The nanobody covers a largely helical surface of uroporphyrin-III C-methyltransferase, where charged and nonpolar side chains lie close together, along with the target's neighboring C-terminal stretch.

Target sequence: MIYIKRIYDKYTPEEGFRVLVERLWPRGISKEKAHIDLWMKDIAPSTELRKWFNHEDEKWEEFVKRYTIELSGNEEIGKLKELVKEHTKVTFVYSARNVEHNSAVALKNIVESIDSHIS

Starting nanobody: QLQLVESGGGLVQAGGSLRLSCTASGSIPPEGWFRQGPGKEREFVAYIHSVAGNTYYADSVKGRFTISRDNAKNTLYLQMNSLKSEDTAVYYCAAFDVSRGSVILVWGKGTRVTVSS

Predicted starting complex, target first:
Amino acid sequence: MIYIKRIYDKYTPEEGFRVLVERLWPRGISKEKAHIDLWMKDIAPSTELRKWFNHEDEKWEEFVKRYTIELSGNEEIGKLKELVKEHTKVTFVYSARNVEHNSAVALKNIVESIDSHIS
Amino acid sequence: QLQLVESGGGLVQAGGSLRLSCTASGSIPPEGWFRQGPGKEREFVAYIHSVAGNTYYADSVKGRFTISRDNAKNTLYLQMNSLKSEDTAVYYCAAFDVSRGSVILVWGKGTRVTVSS
């Protein structure tokens, strides 16, 4: 199971294996307090894509499409898929304020779609 | 549910051309082509935004392949020119299904392209 949680929200042990999916370490939280098991900065959207998106909700669908394209050539996607298979629970941790339209939500959708064809 | 059907694959000599088509069973437009060569992972080939018309190509096909669509027929095309042996692959049409409150990538079954020297 893949879960999504903002790094600034209260940590709980039920979150399983916690993967930080941001390119830069979030401000205001130490590695000791974040309870991050793995920081996968290279899985994050490119700097260009992130700047283009600029948290604009109307760009969400196009952002997910472009992020999917970036991930098709990303070497880290295979490692992430293995982690999801190895653990009962994996939590993608993000820092953005928008809980609906952030890169962790997009990544979850993409990983779940790429591993199976929808019939 | 959305189903994607690719056609137009076949055997072609290096330097030749081939045109792939993809038809969707619903209103969701196909927008992308991906391919998987023997023993390789699936890779991006080309993308077109169904409304804005913006296109993006993998570096390996840029200048040789052209993606296009016919909106009236909800059909996606890939014109492949100056084909190389490295282009040998199963080519997959792709659509982004957004109808269920999330974005889901949908694939067709693929069409085989073999480029001989």
């Amino acid at each position: 199971m893949i879960y999504i949680k903002r790094i600034y929200d209260k940590y709980t042990p039920e979150e399983g294996f916690r993967v930080l999916v941001e390119r830069l370490w979030p401000r205001g939280i130490s590695k000791e307090k974040a309870h991050i098991d793995l920081w996968m900065k290279d899985i994050a959207p490119s700097t260009e894509l992130r700047k283009w998106f600029n948290h604009e909700d109307e760009k969400w669908e196009e952002f997910v499409k472009r992020y999917t394209i970036e991930l098709s050539g990303n070497e880290e996607i295979g490692k992430l898929k293995e982690l999801v298979k190895e653990h009962t629970k994996v939590t993608f941790v993000y820092s953005a304020r928008n809980v609906e339209h952030n890169s962790a939500v997009a990544l979850k959708n993409i990983v779940e779609s790429i591993d199976s064809h929808i019939s | 549910q959305l189903q994607l059907v690719e056609s137009g694959g076949g055997l072609v000599q290096a330097g030749g051309s081939l045109r792939l088509s993809c038809t969707a069973s619903g209103s969701i437009p196909p927008e992308g082509w991906f391919r998987q060569g023997p023993g390789k992972e699936r890779e991006f080939v080309a993308y077109i935004h169904s409304v804005a018309g913006n296109t993006y190509y993998a570096d390996s096909v840029k200048g040789r392949f052209t993606i296009s669509r016919d909106n009236a027929k909800n059909t996606l095309y890939l014109q492949m020119n100056s084909l190389k042996s490295e282009d040998t692959a199963v080519y997959y049409c792709a659509a982004f299904d957004v109808s269920r409150g999330s974005v889901i990538l949908v694939w067709g079954k693929g069409t085989r392209v073999t480029v001989s020297s």

All structures and binding changes here are computational predictions, not laboratory observations. Residues are numbered sequentially along each chain rather than by an antibody scheme, and every mutation is in the binder.

## Trial 1

Problem: What does F96E do to the starting design?

Solution: F96E is predicted to weaken binding greatly. Binder Phe96 rests against target Lys65 and Thr68, whereas the glutamate variant cannot be placed reliably. The site probably needs nonpolar bulk more than another charge near the lysine. The starting design remains the current lead.

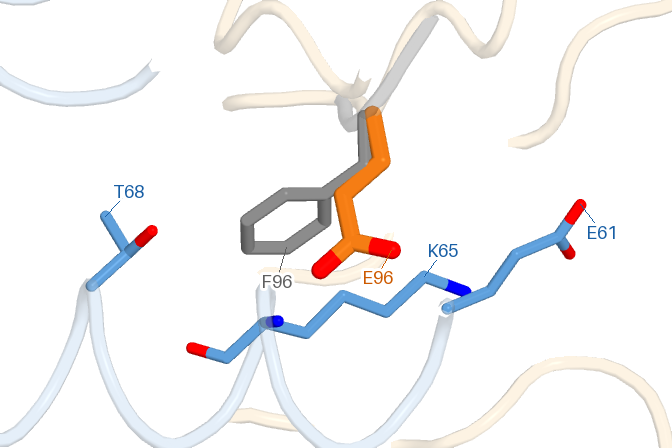
F96E is overlaid on the earlier pose, with the old side chain gray, the new one orange, and target Glu61, Lys65 and Thr68 blue. The close-ups each come from a single predicted structure, whose polar contacts are dashed; the text counts only contacts that most of the models share.

## Trial 2

Problem: How do H49S, N54V and V103L fare together?

Solution: The trio is predicted to be beneficial, giving a new current lead. Binder Ser49 hydrogen-bonds to target Glu62, where histidine only packed, and binder Val54 grazes target Arg66. Binder Leu103 trades valine's contact with target Val64 for Thr68, Ile110 and a backbone hydrogen bond to Ser113. No single mutation can take the credit.

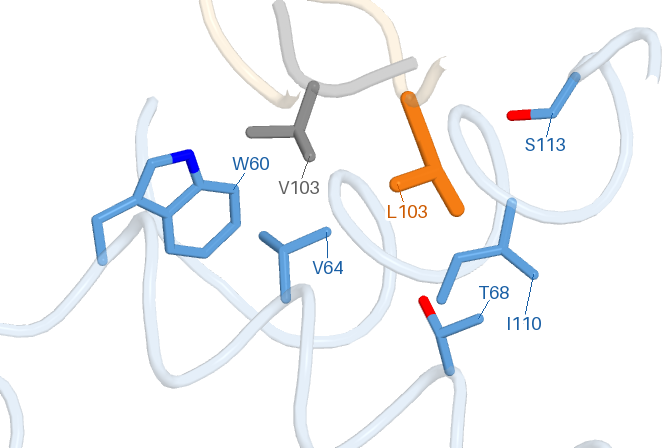
V103L is shown among target Val64, Thr68, Ile110 and Ser113.

## Trial 3

Problem: What follows from adding a charge with A52D?

Solution: A52D is predicted to strengthen binding and is kept. Binder Ala52 has no stable partner, but aspartate forms a salt bridge with target Arg66. That attraction apparently outweighs repulsion from nearby target Glu62.

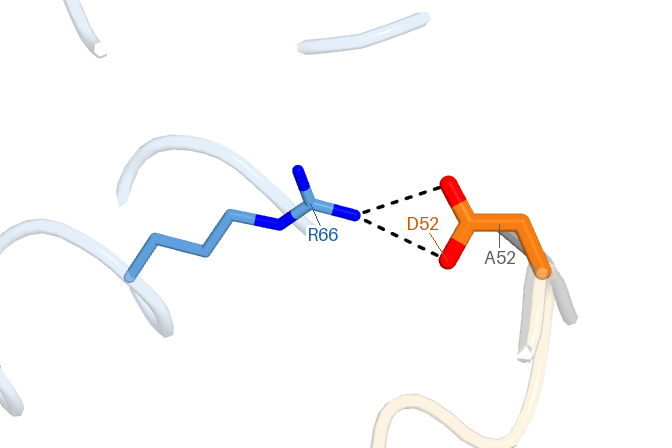
A52D appears beside target Arg66.

## Trial 4

Problem: What is the joint effect of Y47M, V98R and L103Q?

Solution: They are predicted to be highly deleterious and are dropped. In the current lead, binder Tyr47 engages target Glu62, Lys65 and Ile69, binder Val98 meets target Glu61, and binder Leu103 lies against target Thr68 and Ile110. The variant has no dependable pose, so disrupted packing is only a plausible cause.

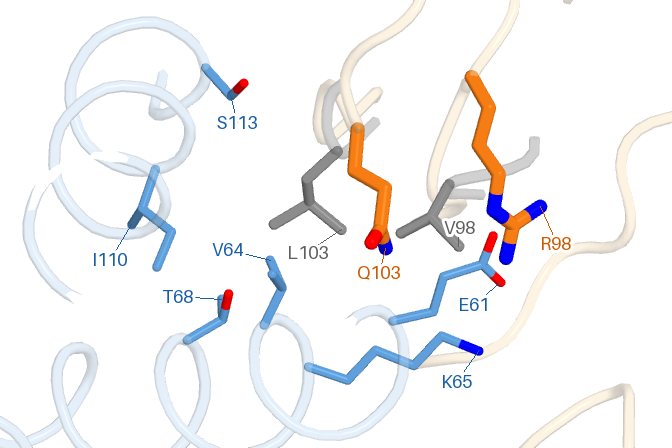
L103Q and V98R are drawn with target Glu61, Val64, Lys65, Thr68 and Ile110.

## Trial 5

Problem: Does the conservative mutation L105M matter?

Solution: L105M is predicted to be beneficial and joins the current lead. Binder Leu105 leans on target His117; with methionine, the backbone instead hydrogen-bonds to the backbone of target Ile114 and Ser116. Binder Leu103 also pairs with target Ile114. The gain may come from this strand-like alignment more than from the sulfur-containing side chain.

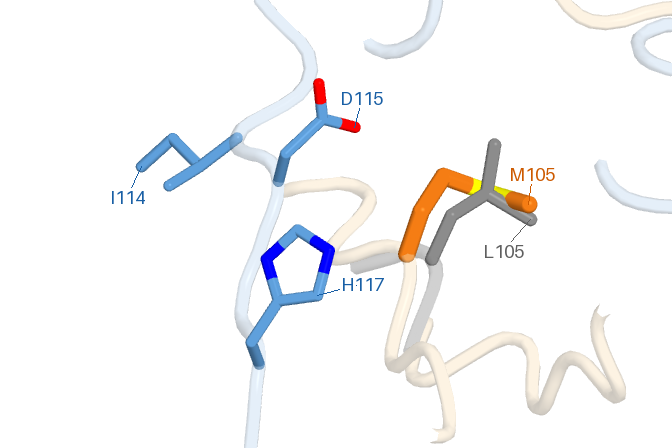
L105M is shown near target Ile114, Asp115 and His117.

## Trial 6

Problem: How does binding respond to E31Q with M105I?

Solution: The pair is predicted to be neutral, so the current lead stands. Binder Gln31 replaces a salt bridge to target Lys65 with a hydrogen bond and removes a like charge near target Glu62, changes that may offset each other. Binder Ile105 keeps both backbone partners, while binder Arg42 and Trp107 gain contacts with target His117 and Ser116, respectively.

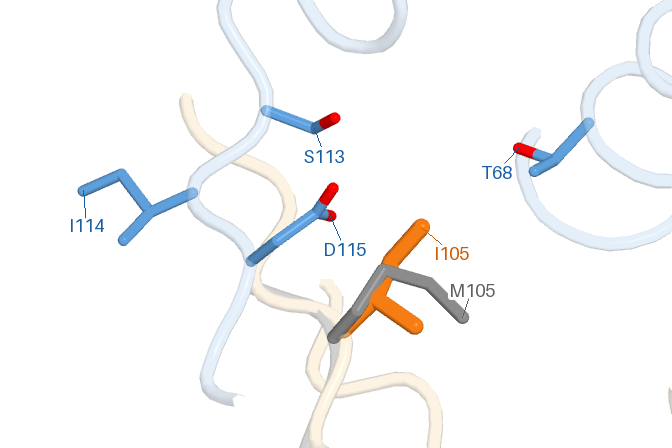
M105I appears with target Thr68, Ser113, Ile114 and Asp115.

## Trial 7

Problem: What happens when Y56E and F96N replace two aromatic rings?

Solution: Binding is predicted to weaken sharply, and neither mutation is kept. Binder Tyr56 normally lies against target Arg66, and binder Phe96 spans target Lys65, Thr68 and Ile69. No trustworthy pose emerges without them. This echoes F96E, although Y56E may contribute.

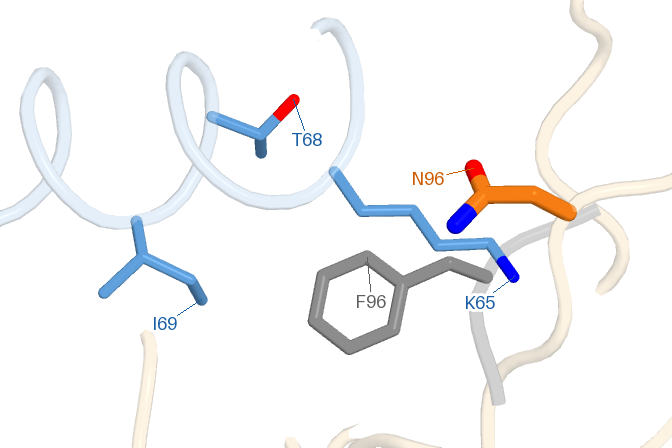
F96N is drawn beside target Lys65, Thr68 and Ile69.

## Trial 8

Problem: What do E31D and S102H do together?

Solution: They are predicted to strengthen binding, and both are carried forward. Binder Asp31 retains the packing and salt bridge with target Lys65 but no longer sits close to target Glu62. Binder His102, like serine, only brushes target Asn109. Reduced repulsion is a reasonable explanation, though neither mutation is tested alone.

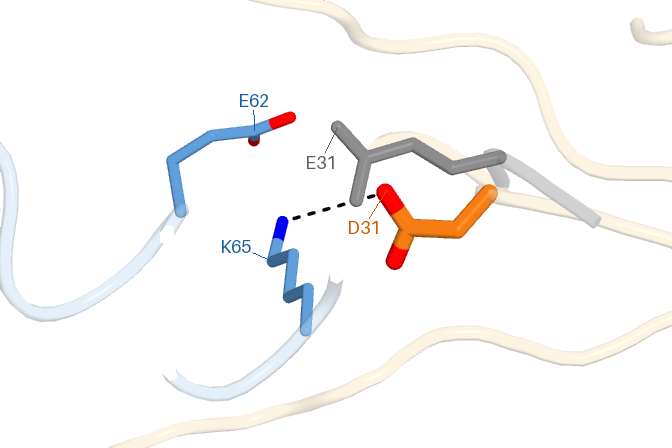
E31D is shown with target Glu62 and Lys65.

## Trial 9

Problem: How does M105I fare by itself?

Solution: M105I is predicted to be neutral, and methionine stays. Both residues make the same backbone hydrogen bonds to target Ile114 and Ser116. Because these use main-chain atoms, they probably allow some freedom in the side chain, although the earlier leucine design lacks them.

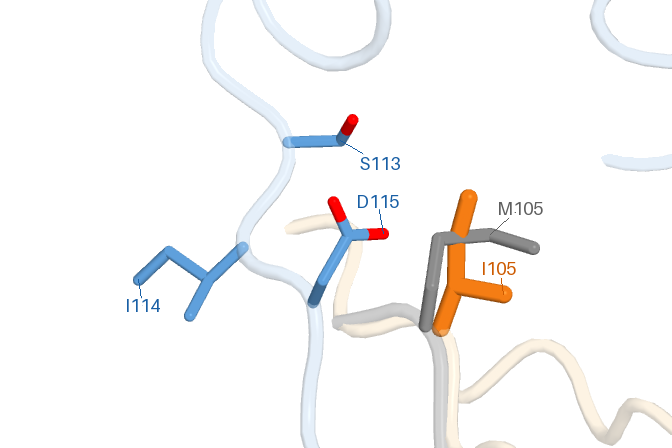
M105I sits alongside target Ser113, Ile114 and Asp115.

## Trial 10

Problem: What does the extra bulk of V98W do?

Solution: V98W is predicted to be deleterious and is set aside. Binder Val98 nestles against target Glu61, Val64 and Lys65, but tryptophan keeps only the first two. Binder Asp31, Phe96 and Leu103 also lose some packing, suggesting that the large ring displaces its neighbors.

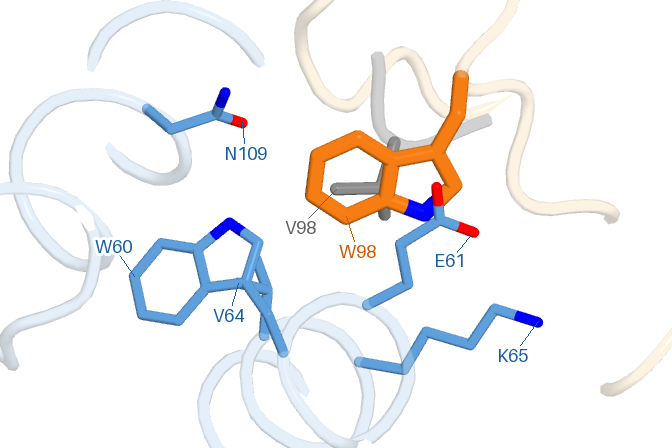
V98W appears among target Trp60, Glu61, Val64, Lys65 and Asn109.

## Trial 11

Problem: What about a small polar residue there, with V98N?

Solution: V98N is predicted to weaken binding greatly, so valine remains. Binder Asn98 hydrogen-bonds to target Glu61 but gives up valine's packing, and binder Leu103 shifts from target Ile110 and Ser113 toward Glu61 and Val64. The hydrogen bond seems poor compensation for a close nonpolar fit.

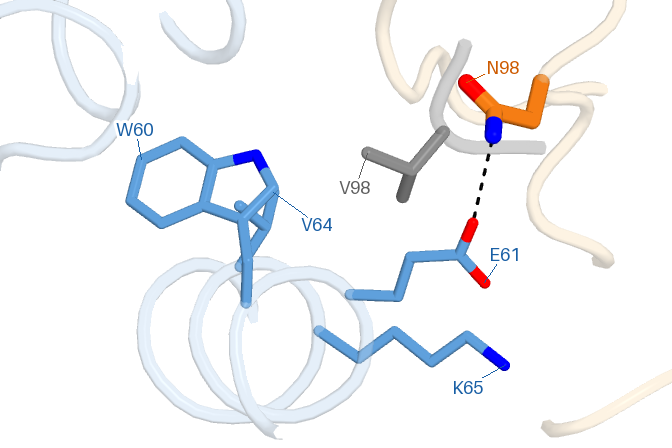
V98N is drawn with target Trp60, Glu61, Val64 and Lys65.

## Trial 12

Problem: How does S49E affect the current lead?

Solution: S49E is predicted to be strongly deleterious and is discarded. Binder Ser49's hydrogen bond to target Glu62 gives way to one acidic side chain pressed against another. Binder Asp52 also loses its salt bridge to target Arg66, and a new hydrogen bond from binder Tyr56 to that arginine apparently cannot compensate.

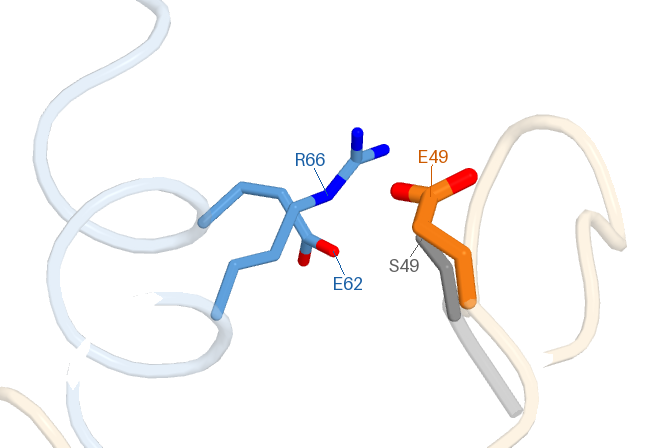
S49E is shown near target Glu62 and Arg66.

## Trial 13

Problem: What results from combining D31E, V54S and G101N?

Solution: Binding is predicted to stay about the same, and none is adopted. Binder Glu31 keeps the salt bridge to target Lys65 while again approaching target Glu62. Binder positions 54 and 101 remain marginal contacts. A hydrogen bond gained between binder Tyr56 and target Arg66 may balance the repulsion, or aspartate's advantage may simply be small.

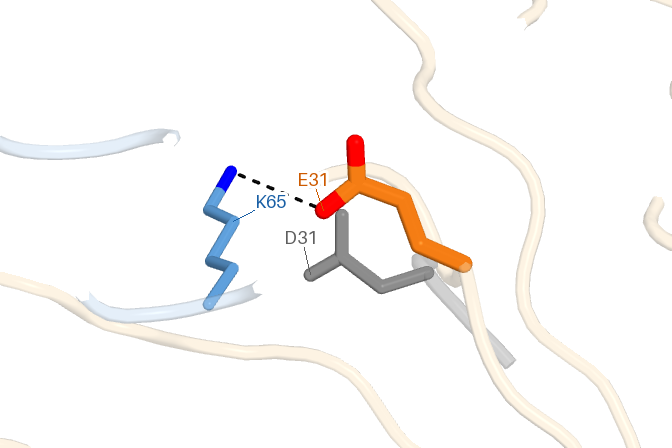
D31E appears next to target Lys65.

## Trial 14

Problem: How do S50Y and L103H change binding?

Solution: The pair is predicted to weaken it severely and is rejected. Binder Tyr50 finds no lasting partner, where serine skims target Lys65. Binder His103 meets target Val64, abandoning leucine's contacts with target Asn109, Ile110, Ser113 and Ile114. Binder Met105 also loses its bond to target Ile114, so a loosened strand pairing is a likely contributor.

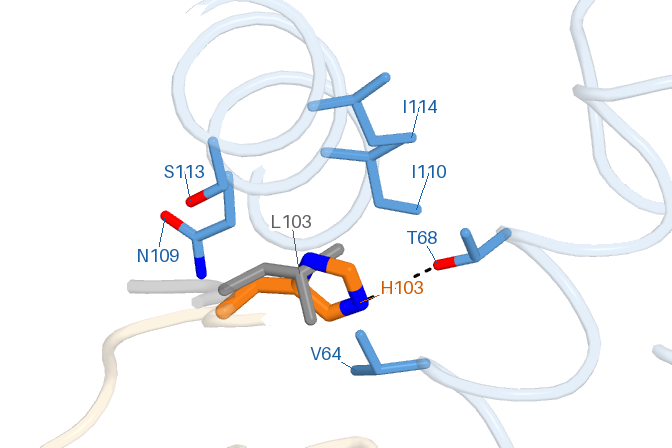
L103H is drawn among target Val64, Asn109, Ile110, Ser113 and Ile114.

## Trial 15

Problem: What do D31N, S49T and F96I do as a set?

Solution: Together they are predicted to be very deleterious, leaving the current lead unchanged. Binder Asn31 loses hold of target Lys65, binder Thr49 touches target Glu62 without serine's hydrogen bond, and binder Ile96 no longer reaches target Thr68. Each modest substitution removes an interaction, but their shares cannot be separated here.

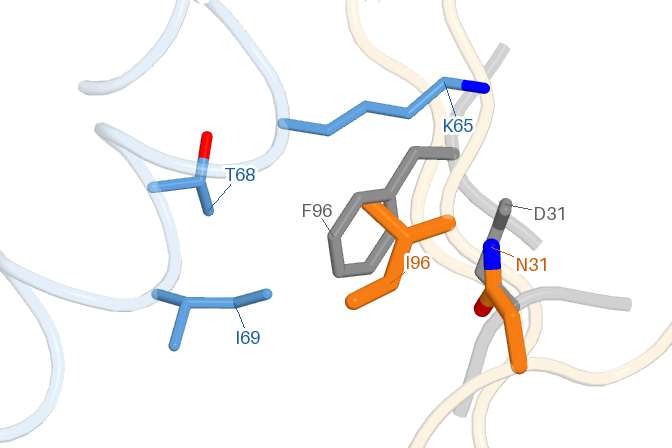
F96I and D31N are shown with target Lys65, Thr68 and Ile69.

## Trial 16

Problem: What comes of the hydrophobic mutations D52I, H102M and I104W?

Solution: They are predicted to weaken binding substantially, and all are dropped. Binder Met102 and Trp104 settle against target Ile114, where their predecessors scarcely meet the target, but binder Ile52 cannot keep the salt bridge to target Arg66. Its loss may outweigh the added packing, consistent with the result for A52D.

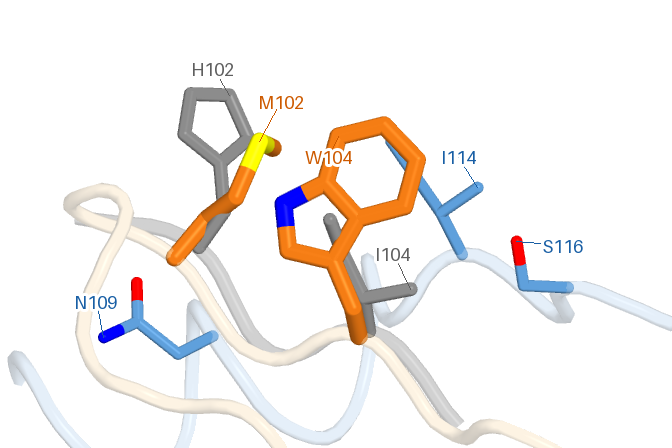
I104W and H102M appear beside target Asn109, Ile114 and Ser116.

## Trial 17

Problem: What does G101N do alone?

Solution: G101N is predicted to be neutral and is not retained. Glycine and asparagine both make only glancing contact with target Asn109, suggesting that this binder position lies at the rim of the interface.

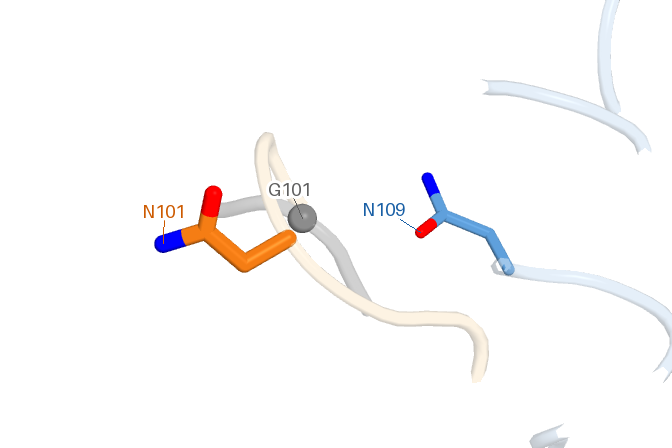
G101N is shown near target Asn109.

## Trial 18

Problem: What happens when Y47I and S49Y relocate a tyrosine?

Solution: The move is predicted to be highly deleterious, and the current lead stays. Binder Ile47 keeps target Ile69 but loses Glu62 and Lys65, while binder Tyr49 turns to target Arg66. Both original hydrogen bonds to target Glu62 disappear, and a new one from binder Ser50 seems insufficient.

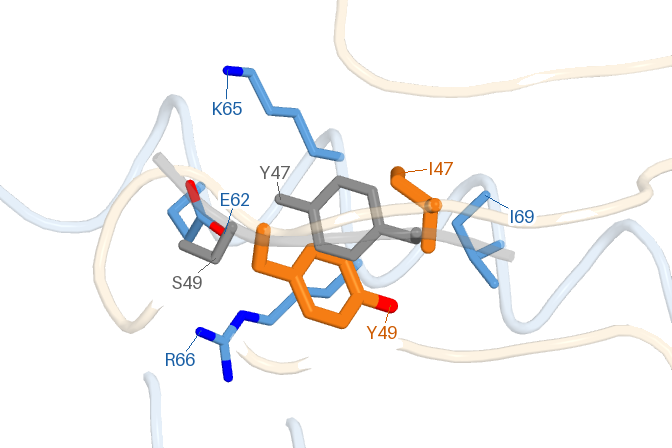
Y47I and S49Y are drawn with target Glu62, Lys65, Arg66 and Ile69.

## Trial 19

Problem: How does D31N fare without other mutations?

Solution: D31N is predicted to weaken binding greatly, so aspartate is kept. Binder Asn31 loses the salt bridge and hardly reaches target Lys65, while binder Leu103 and Met105 lose their backbone bonds to target Ile114. Since glutamine is tolerated in trial 6, the requirement may be to hold the lysine, through either charge or a longer hydrogen-bonding side chain.

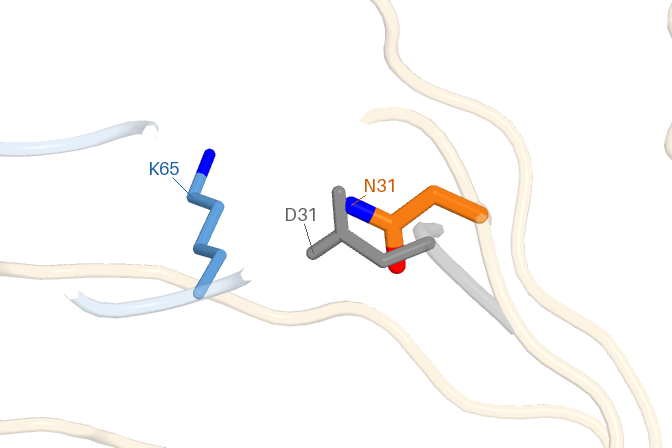
D31N appears beside target Lys65.

## The final design

The best design is that of trial 8, carrying E31D, H49S, A52D, N54V, S102H, V103L and L105M. It is predicted to bind far more strongly than the start.

Final nanobody: QLQLVESGGGLVQAGGSLRLSCTASGSIPPDGWFRQGPGKEREFVAYISSVDGVTYYADSVKGRFTISRDNAKNTLYLQMNSLKSEDTAVYYCAAFDVSRGHLIMVWGKGTRVTVSS

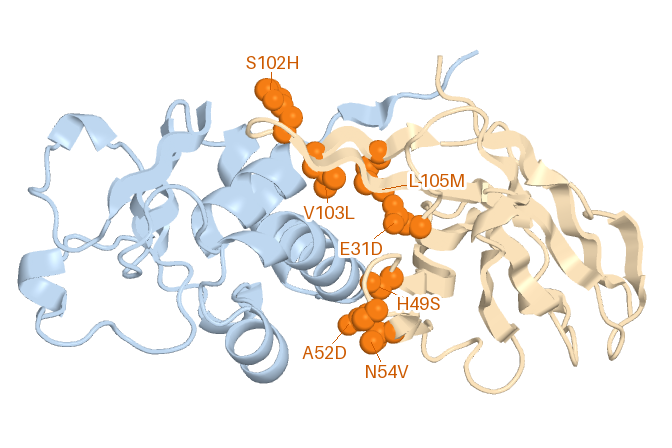
The final complex shows the target in pale blue, the binder in pale orange, and side chains that differ from the start as orange spheres.

## What this target wants

The predictions favor a matched partner for each of three charged target residues. Lys65 takes an acidic residue at binder position 31, perhaps best aspartate. Arg66 pairs with binder Asp52, and Glu62 accepts hydrogen bonds from binder Tyr47 and Ser49.

They also favor well-fitted nonpolar side chains: binder Phe96 across target Lys65, Thr68 and Ile69, compact binder Val98 against target Glu61, Val64 and Lys65, and binder Leu103 against target Ile110. The backbone of binder positions 103, 105 and 107 pairs with target Ile114 and Ser116, with methionine or isoleucine serving at 105.

The predictions argue against glutamate at binder position 49 or 96, asparagine at 31 or 98, and tryptophan at 98. Polar residues at 103 and replacements for Tyr47 also look unfavorable, though they are tried only alongside other mutations.